Minibinder changes at a sensor histidine kinase interface

The target is a sensor histidine kinase from Streptosporangiaceae, or possibly one domain of it: LAPQPCLARLDDLVDQMRAAGLDVRLNVEGEPVPLPAGLDLSAYRIVQEALANTLRHAGPTGVGVTIAYRPRVLSLEILDQGPRVGRTGHGGGAGHGLIGMRERVALFQGRLSTGPLPGGGYGVRVTLPLAARVRPGEVVT

The starting design is a 92-residue minibinder: SIPAIVAHFRGQLPPKLRRKFDKIMREVLRLLRKYAGQGHTKKETIRLLAAFLVAYIANDKGDDTEDEKDDLFFVTHQAIFAVTDYYYRYLN

A model of the two together, with the target as the first chain:
């Protein structure tokens, strides 16, 4: 059976993008914790879309992917080294295929920051809130 | 199957982009068979097909916006991975 996309399967995605020509470096920070399935899938799709955009706009190049598990947020950072084509400016729109990404991030009340990097290349930075539940026994005033 | 895989990804695109996706995938499938027949590994074939897709979209003279080209690229490169994996697993 084909495995479902999830962050635990990022090594498969990295292998695919390396075959396509990207020098992908994956860094995982913090203690991986189980994520809600919808959040997990969306995080995977965000990384996937960002890597595809690097390939389209920069061609073969280096790209760093950082997944950070923090107590209240999941952080995703995808920073490529292009400088072939790393800025928006075509057709009057900002998008680097990021419209679906914006909708995914908004679905989870996250934040998305994208744009050219000072030294060249393009950055995608996402934070997705993790569980904000009131624990049993806690009083919320 | 290959046709089912292609139909799956086609459905993820807005209708405006589907005719162009069909054109790209016809050439992708022709090249996939050619490269596999020439003895290329799955990884080599993926690299060659990815290069084809990058070049196709960069040289296309249609009126698509950059956002539309990014969306087309995103969906099509996934289709390439899927059809190539299927071909090498079951048909090569």
């Amino acid at each position: 059976l084909a495995p479902q996309p999830c962050l635990a399967r990022l090594d498969d995605l990295v292998d695919q993008m390396r075959a396509a020509g990207l020098d992908v470096r994956l860094n995982v920070e913090g203690e991986p914790v189980p994520l809600p399935a919808g959040l997990d899938l969306s995080a995977y799709r965000i990384v996937q879309e960002a890597l595809a955009n690097t390939l389209r706009h920069a061609g073969p190049t280096g790209v760093g992917v950082t997944i950070a598990y923090r107590p209240r947020v999941l952080s995703l950072e995808i920073l490529d080294q292009g400088p072939r084509v790393g800025r928006t400016g075509h057709g009057g729109g900002a998008g680097h295929g990021l419209i679906g990404m914006r909708e995914r991030v908004a679905l989870f009340q996250g934040r998305l920051s994208t744009g050219p990097l000072p030294g060249g290349g393009y950055g995608v930075r996402v934070t997705l809130p993790l569980a904000a539940r009131v624990r049993p026994g806690e009083v919320v005033t | 199957s290959i046709p089912a895989i292609v139909a799956h990804f086609r459905g993820q695109l807005p209708p405006k982009l589907r005719r162009k996706f069909d054109k790209i995938m016809r050439e992708v499938l022709r090249l996939l068979r050619k490269y596999a027949g020439q003895g290329h590994t799955k990884k080599e074939t993926i690299r060659l097909l990815a290069a084809f897709l990058v070049a196709y979209i960069a040289n296309d003279k249609g009126d698509d916006t950059e956002d539309e080209k990014d969306d087309l690229f995103f969906v099509t490169h996934q289709a390439i991975f899927a059809v190539t994996d299927y071909y090498y697993r079951y048909l090569n």

The site on the target includes a helical patch around M17, A19 and A20, a helical stretch from Q48 to H57, and a loop around H96. Binder helix 3 lies against the first patch, while helix 4 reaches all three. All structures and binding effects here come from computation, not measurement, and may be mistaken.

Each mutant is made from the best binder so far, called the parent, and compared with it. Changes carry forward only when the mutant becomes the parent.

A50->G removes a methyl group on binder helix 3 that rests against target A20. When it is introduced, the predicted complex is weaker. Glycine keeps no steady contact, so the cost probably comes from lost packing, a less stable helix, or both.

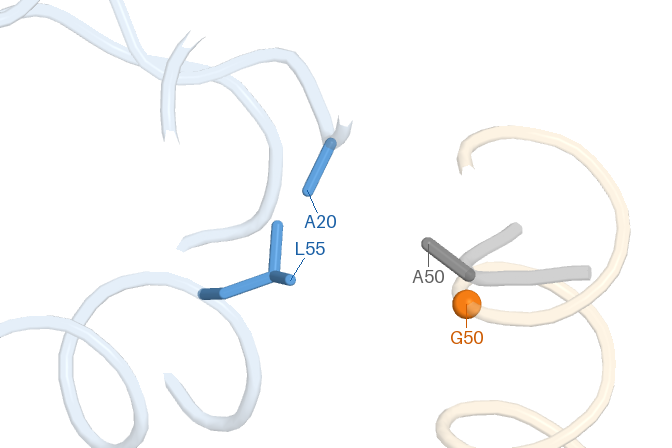
A50->G beside target A20 and L55, with the old side chain gray, the new one orange and target residues blue. In every panel, a dashed line is a polar contact in that particular model; a bond that most other predictions lack is treated as absent in the text.

V54->R replaces a helix 3 valine that only grazes target L55 and R56. The mutant behaves as an improved binder in the prediction and becomes the parent. Arginine hydrogen-bonds to the backbone of both residues and lies against target G59. Its length likely brings hydrogen-bond donors within reach of carbonyls at the end of the target helix.

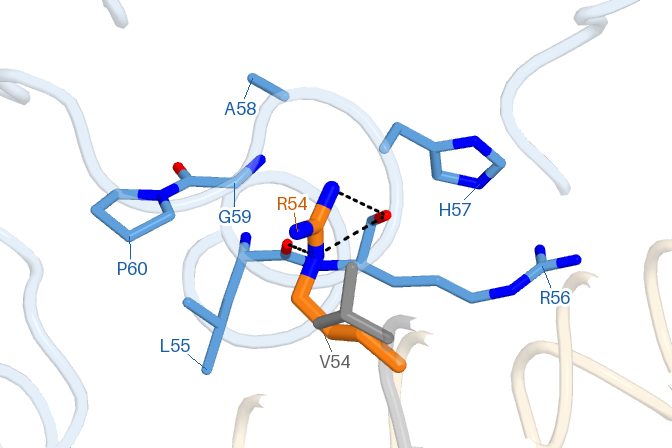
V54->R with target L55 through P60.

E66->T shortens a helix 4 glutamate that forms a salt bridge with target R56. The result is a predicted affinity loss. Threonine only brushes target R56, H57 and G95, and binder K69 also loses contact with R56. The missing charge pair is the likely cause.

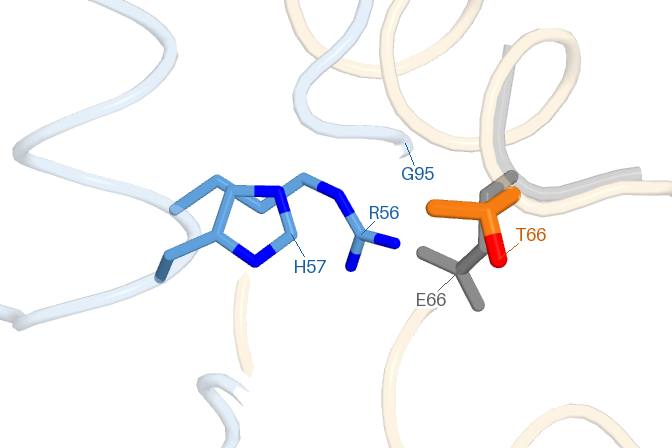
E66->T near target R56, H57 and G95.

R47->G removes a helix 3 side chain in light contact with target A19 and A20. As a result, much of the predicted affinity is lost, and the binder has no reliable placement on the target. Such slight contacts do not explain this, though glycine may destabilize the helix.

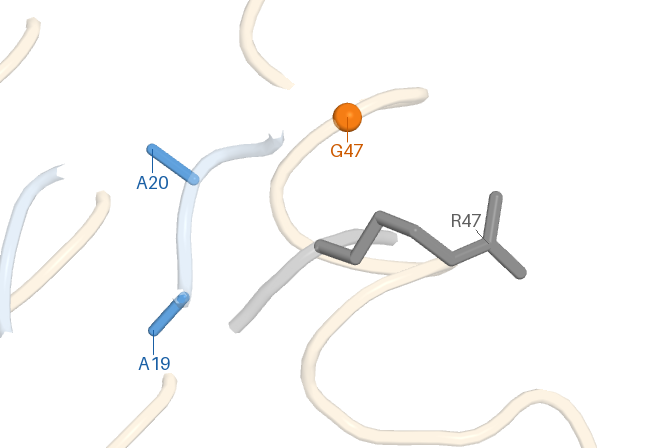
R47->G beside target A19 and A20.

R54->Y, E66->M and D70->H come together. In the parent, R54 bonds to the backbone of target L55 and R56, and both acids pair with target R56. D70, on helix 4, also hydrogen-bonds to target H57 and the G97 backbone. With these changes, the modelled complex is far weaker and its geometry is uncertain. Losing several polar links at once is a plausible reason, but no single change can be blamed.

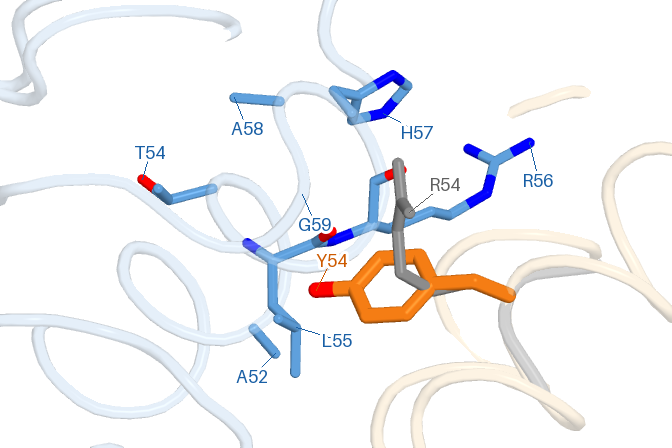
R54->Y laid onto the parent's pose, near target L55, R56, H57 and G59.

E66->W puts a large aromatic ring in place of the glutamate paired with target R56. This mutant is predicted to be a severely compromised binder, with no dependable bound arrangement. Threonine and tryptophan both remove the charge, so the heavier penalty here may reflect bulk.

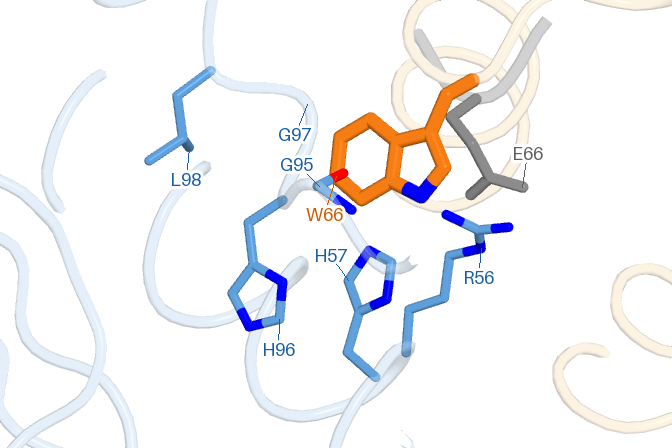
E66->W laid onto the parent's pose, near target R56, H57 and G95 through L98.

F73->Y adds a hydroxyl to the helix 4 ring that sits against target A52, L55 and R56. A large predicted affinity loss follows, and no clear binding mode emerges. The ring probably occupies a snug nonpolar spot with neither room nor a partner for the hydroxyl.

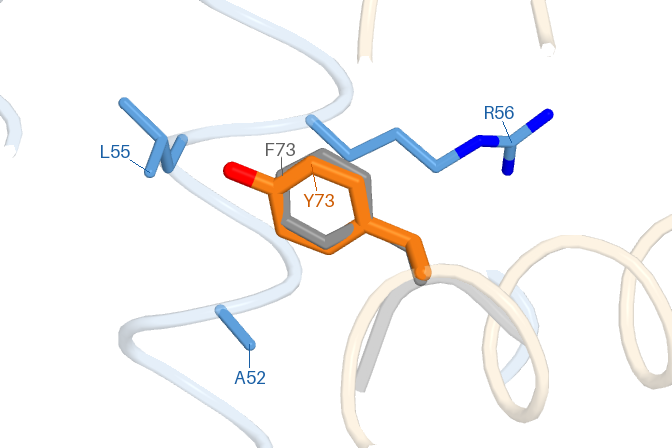
F73->Y laid onto the parent's pose, with target A52, L55 and R56.

F73->E exchanges the same ring, with its contacts to target A52, L55 and R56, for an acid. Computed affinity falls sharply as a result, leaving the complex ill-defined. Even with the target's arginine nearby, a charge apparently cannot substitute for nonpolar packing.

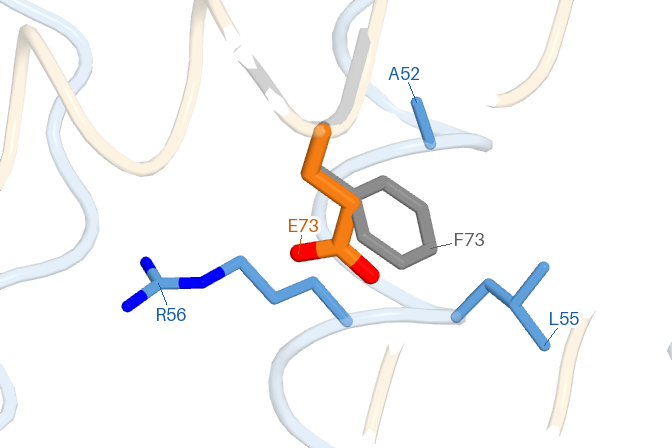
F73->E laid onto the parent's pose, with target A52, L55 and R56.

R54->H, D67->Y and F74->Y alter the backbone-binding arginine and two helix 4 residues: D67 touches target I99, and F74 touches target Q48 and E49. When they are introduced, the predicted complex is much weaker. No trustworthy contacts can be assigned, and this mutant alone cannot separate the three effects.

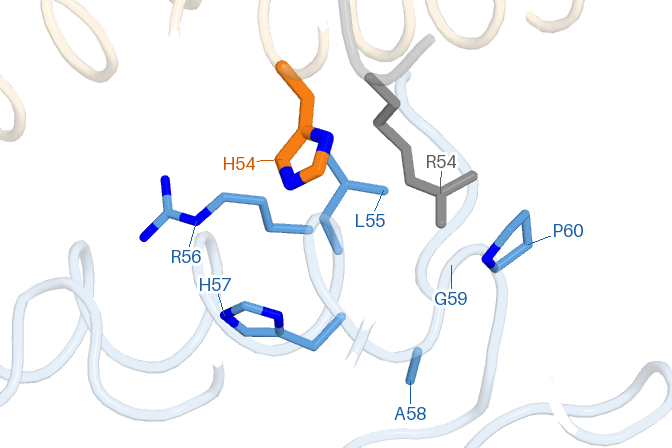
R54->H in the triple mutant, with target L55 through P60.

R54->H alone replaces the arginine that reaches target L55, R56 and G59. It behaves in the model as a badly compromised binder with no settled position, so this change could be enough to explain the preceding result. Histidine is probably too short to make the backbone bonds. Since the starting valine docks without them, the ring may also fit poorly.

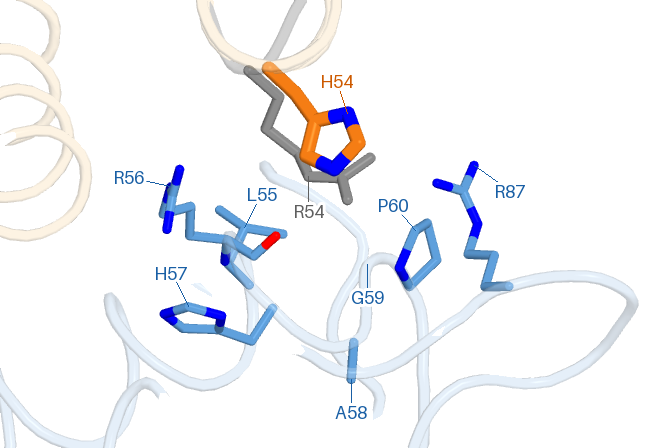
R54->H alone, with target L55 through P60 and R87.

R47->I, E66->T and F74->Y change residues that meet target A19 and A20, R56, and Q48 and E49, respectively. The combination gives a large loss of predicted affinity and no credible docking. E66->T costs less on its own, which suggests that one or both of the other changes add to the damage.

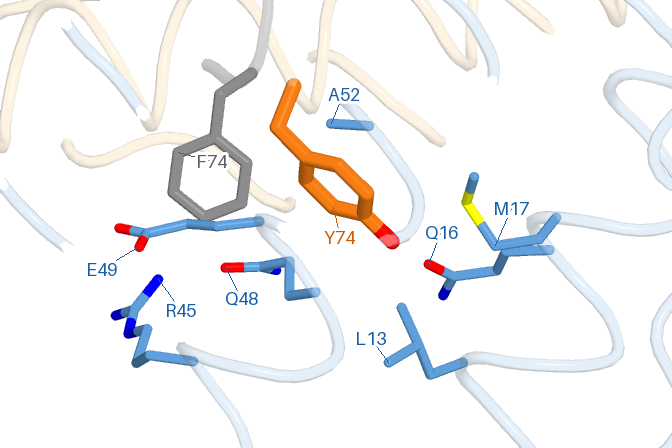
F74->Y near target R45, Q48, E49 and A52.

R54->G, E66->Q and K69->H all surround target R56. The parent's R54 binds its backbone, E66 pairs with its charge, and K69 on helix 4 lies against it despite also being positive. Predicted affinity drops steeply with these changes, and the binder's position is unresolved. Any relief of charge repulsion seems outweighed by the lost bonds or by glycine in a helix.

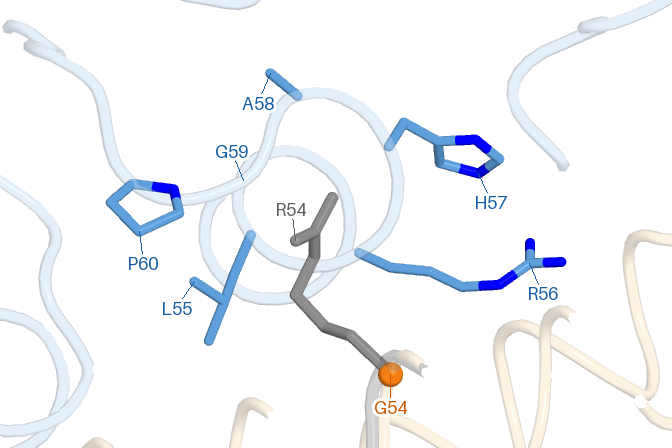
R54->G laid onto the parent's pose, with target L55 through P60.

R54->Q, D70->N and F81->N put amides at three positions. In the parent, R54 binds the target backbone, D70 links target R56, H57 and G97, and F81 on helix 4 touches target Q16. With the amides in place, the computed complex is far weaker and has no well-defined structure. Lost charges and lost aromatic surface could each contribute.

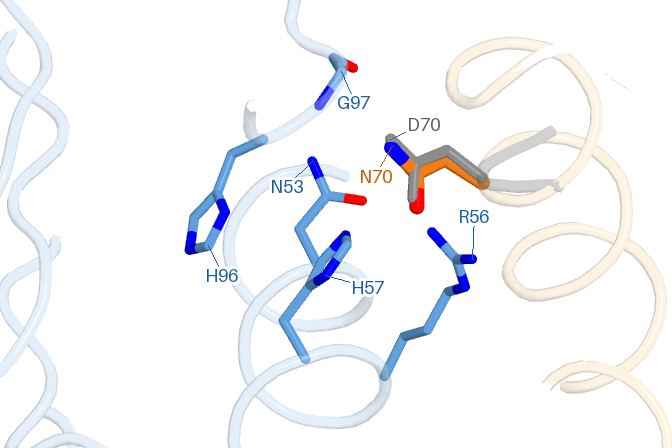
D70->N laid onto the parent's pose, near target N53, R56, H57, H96 and G97.

F21->Y, H40->K and F74->L are made together. Binder F21 in helix 2 and H40 in a loop have no lasting target contact, while F74 lies against target Q48 and E49. The mutant is predicted to be an improved binder and becomes the parent, carrying all three changes. Y21 and K40 likewise make no steady contact, and L74 meets target Q48 and A52. Leucine may fit this helix face better, but its contribution is not isolated.

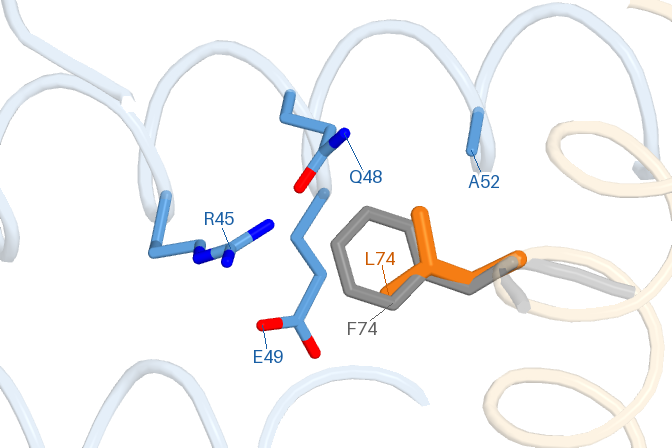
F74->L with target R45, Q48, E49 and A52.

R54->N, E66->V and D70->P change the binder's polar cluster. In this parent, R54 bonds to the backbone of target L55, R56 and H57, both acids pair with target R56, and D70 also contacts target H57 and G97. The outcome is a large predicted affinity loss, with no convincing bound state. Neither salt bridge can form, and proline may also distort helix 4.

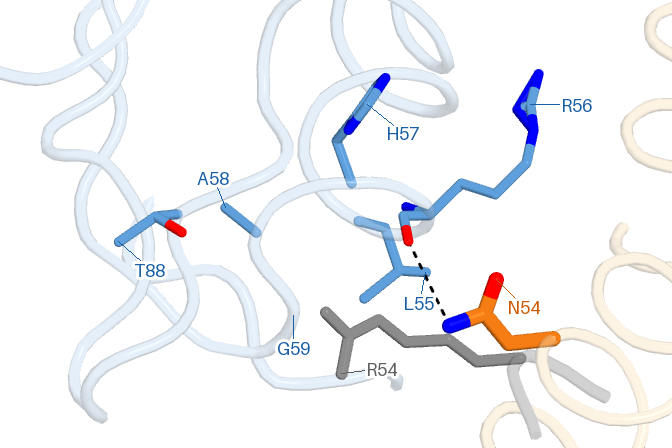
R54->N with target L55 through G59 and T88.

D70->W replaces only the aspartate that pairs with target R56, hydrogen-bonds to H57 and touches G97. As a result, modelled affinity is greatly reduced, and the binder cannot be placed with any certainty. A bulky neutral ring likely crowds a polar spot suited to a small acid.

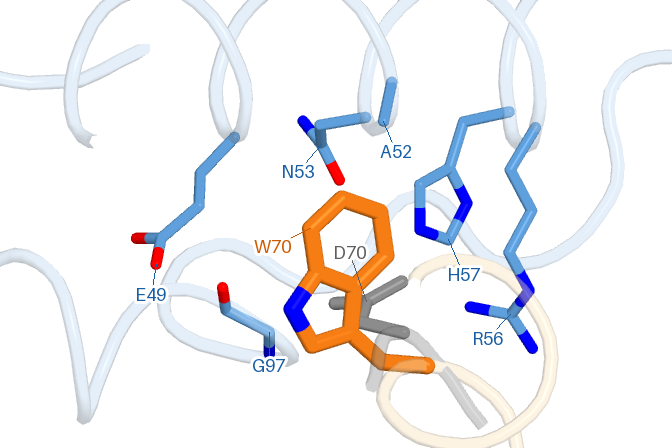
D70->W near target N53, R56, H57 and G97.

H77->L changes a helix 4 histidine that sits among target M17, A20 and L55. When it is introduced, the predicted complex is much tighter, and the mutant becomes the parent. L77 rests on target M17, binder F81 gains contact with target M17 and A20, and binder R47 gains a hydrogen bond to the target R18 backbone. Leucine probably suits this nonpolar patch better than a polar ring and lets its neighbors settle closer.

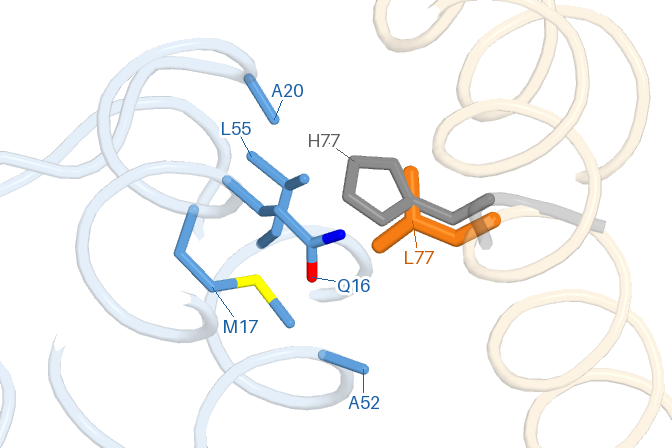
H77->L with target Q16, M17, A20, A52 and L55.

The best design overall carries F21->Y, H40->K, V54->R, F74->L and H77->L, and is predicted to bind far better than the start: SIPAIVAHFRGQLPPKLRRKYDKIMREVLRLLRKYAGQGKTKKETIRLLAAFLRAYIANDKGDDTEDEKDDLFLVTLQAIFAVTDYYYRYLN

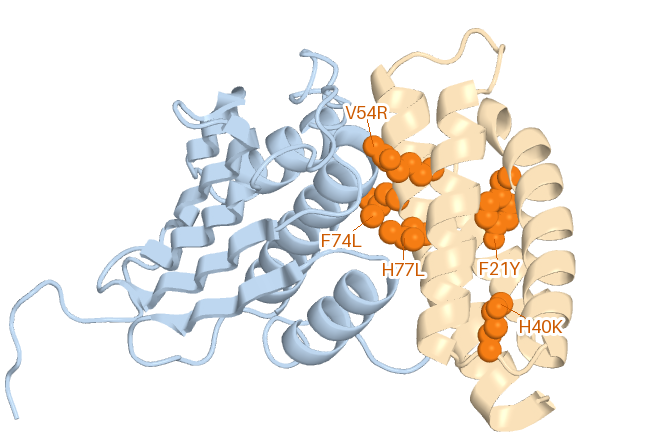
The final complex, with the target pale blue, the binder pale orange and side chains that differ from the start as orange spheres.

The predictions favor a binder with a nonpolar face against target M17, A20, A52 and L55. That means phenylalanine at binder position 73 and leucine at 77, supported by I46, A50 and F81. Leucine also appears suitable at 74, though the evidence comes from a combined change. Beside this face, they favor a polar grip around target R56 and H57: arginine at binder position 54 to reach the backbone, and the acids E66 and D70 to pair with the target arginine. Binder R47 is worth keeping as well.

The predictions disfavor glycine at binder positions 47 and 50, histidine at 54, a hydroxyl or an acid at 73, loss of the charge at 66, and tryptophan at 66 or 70.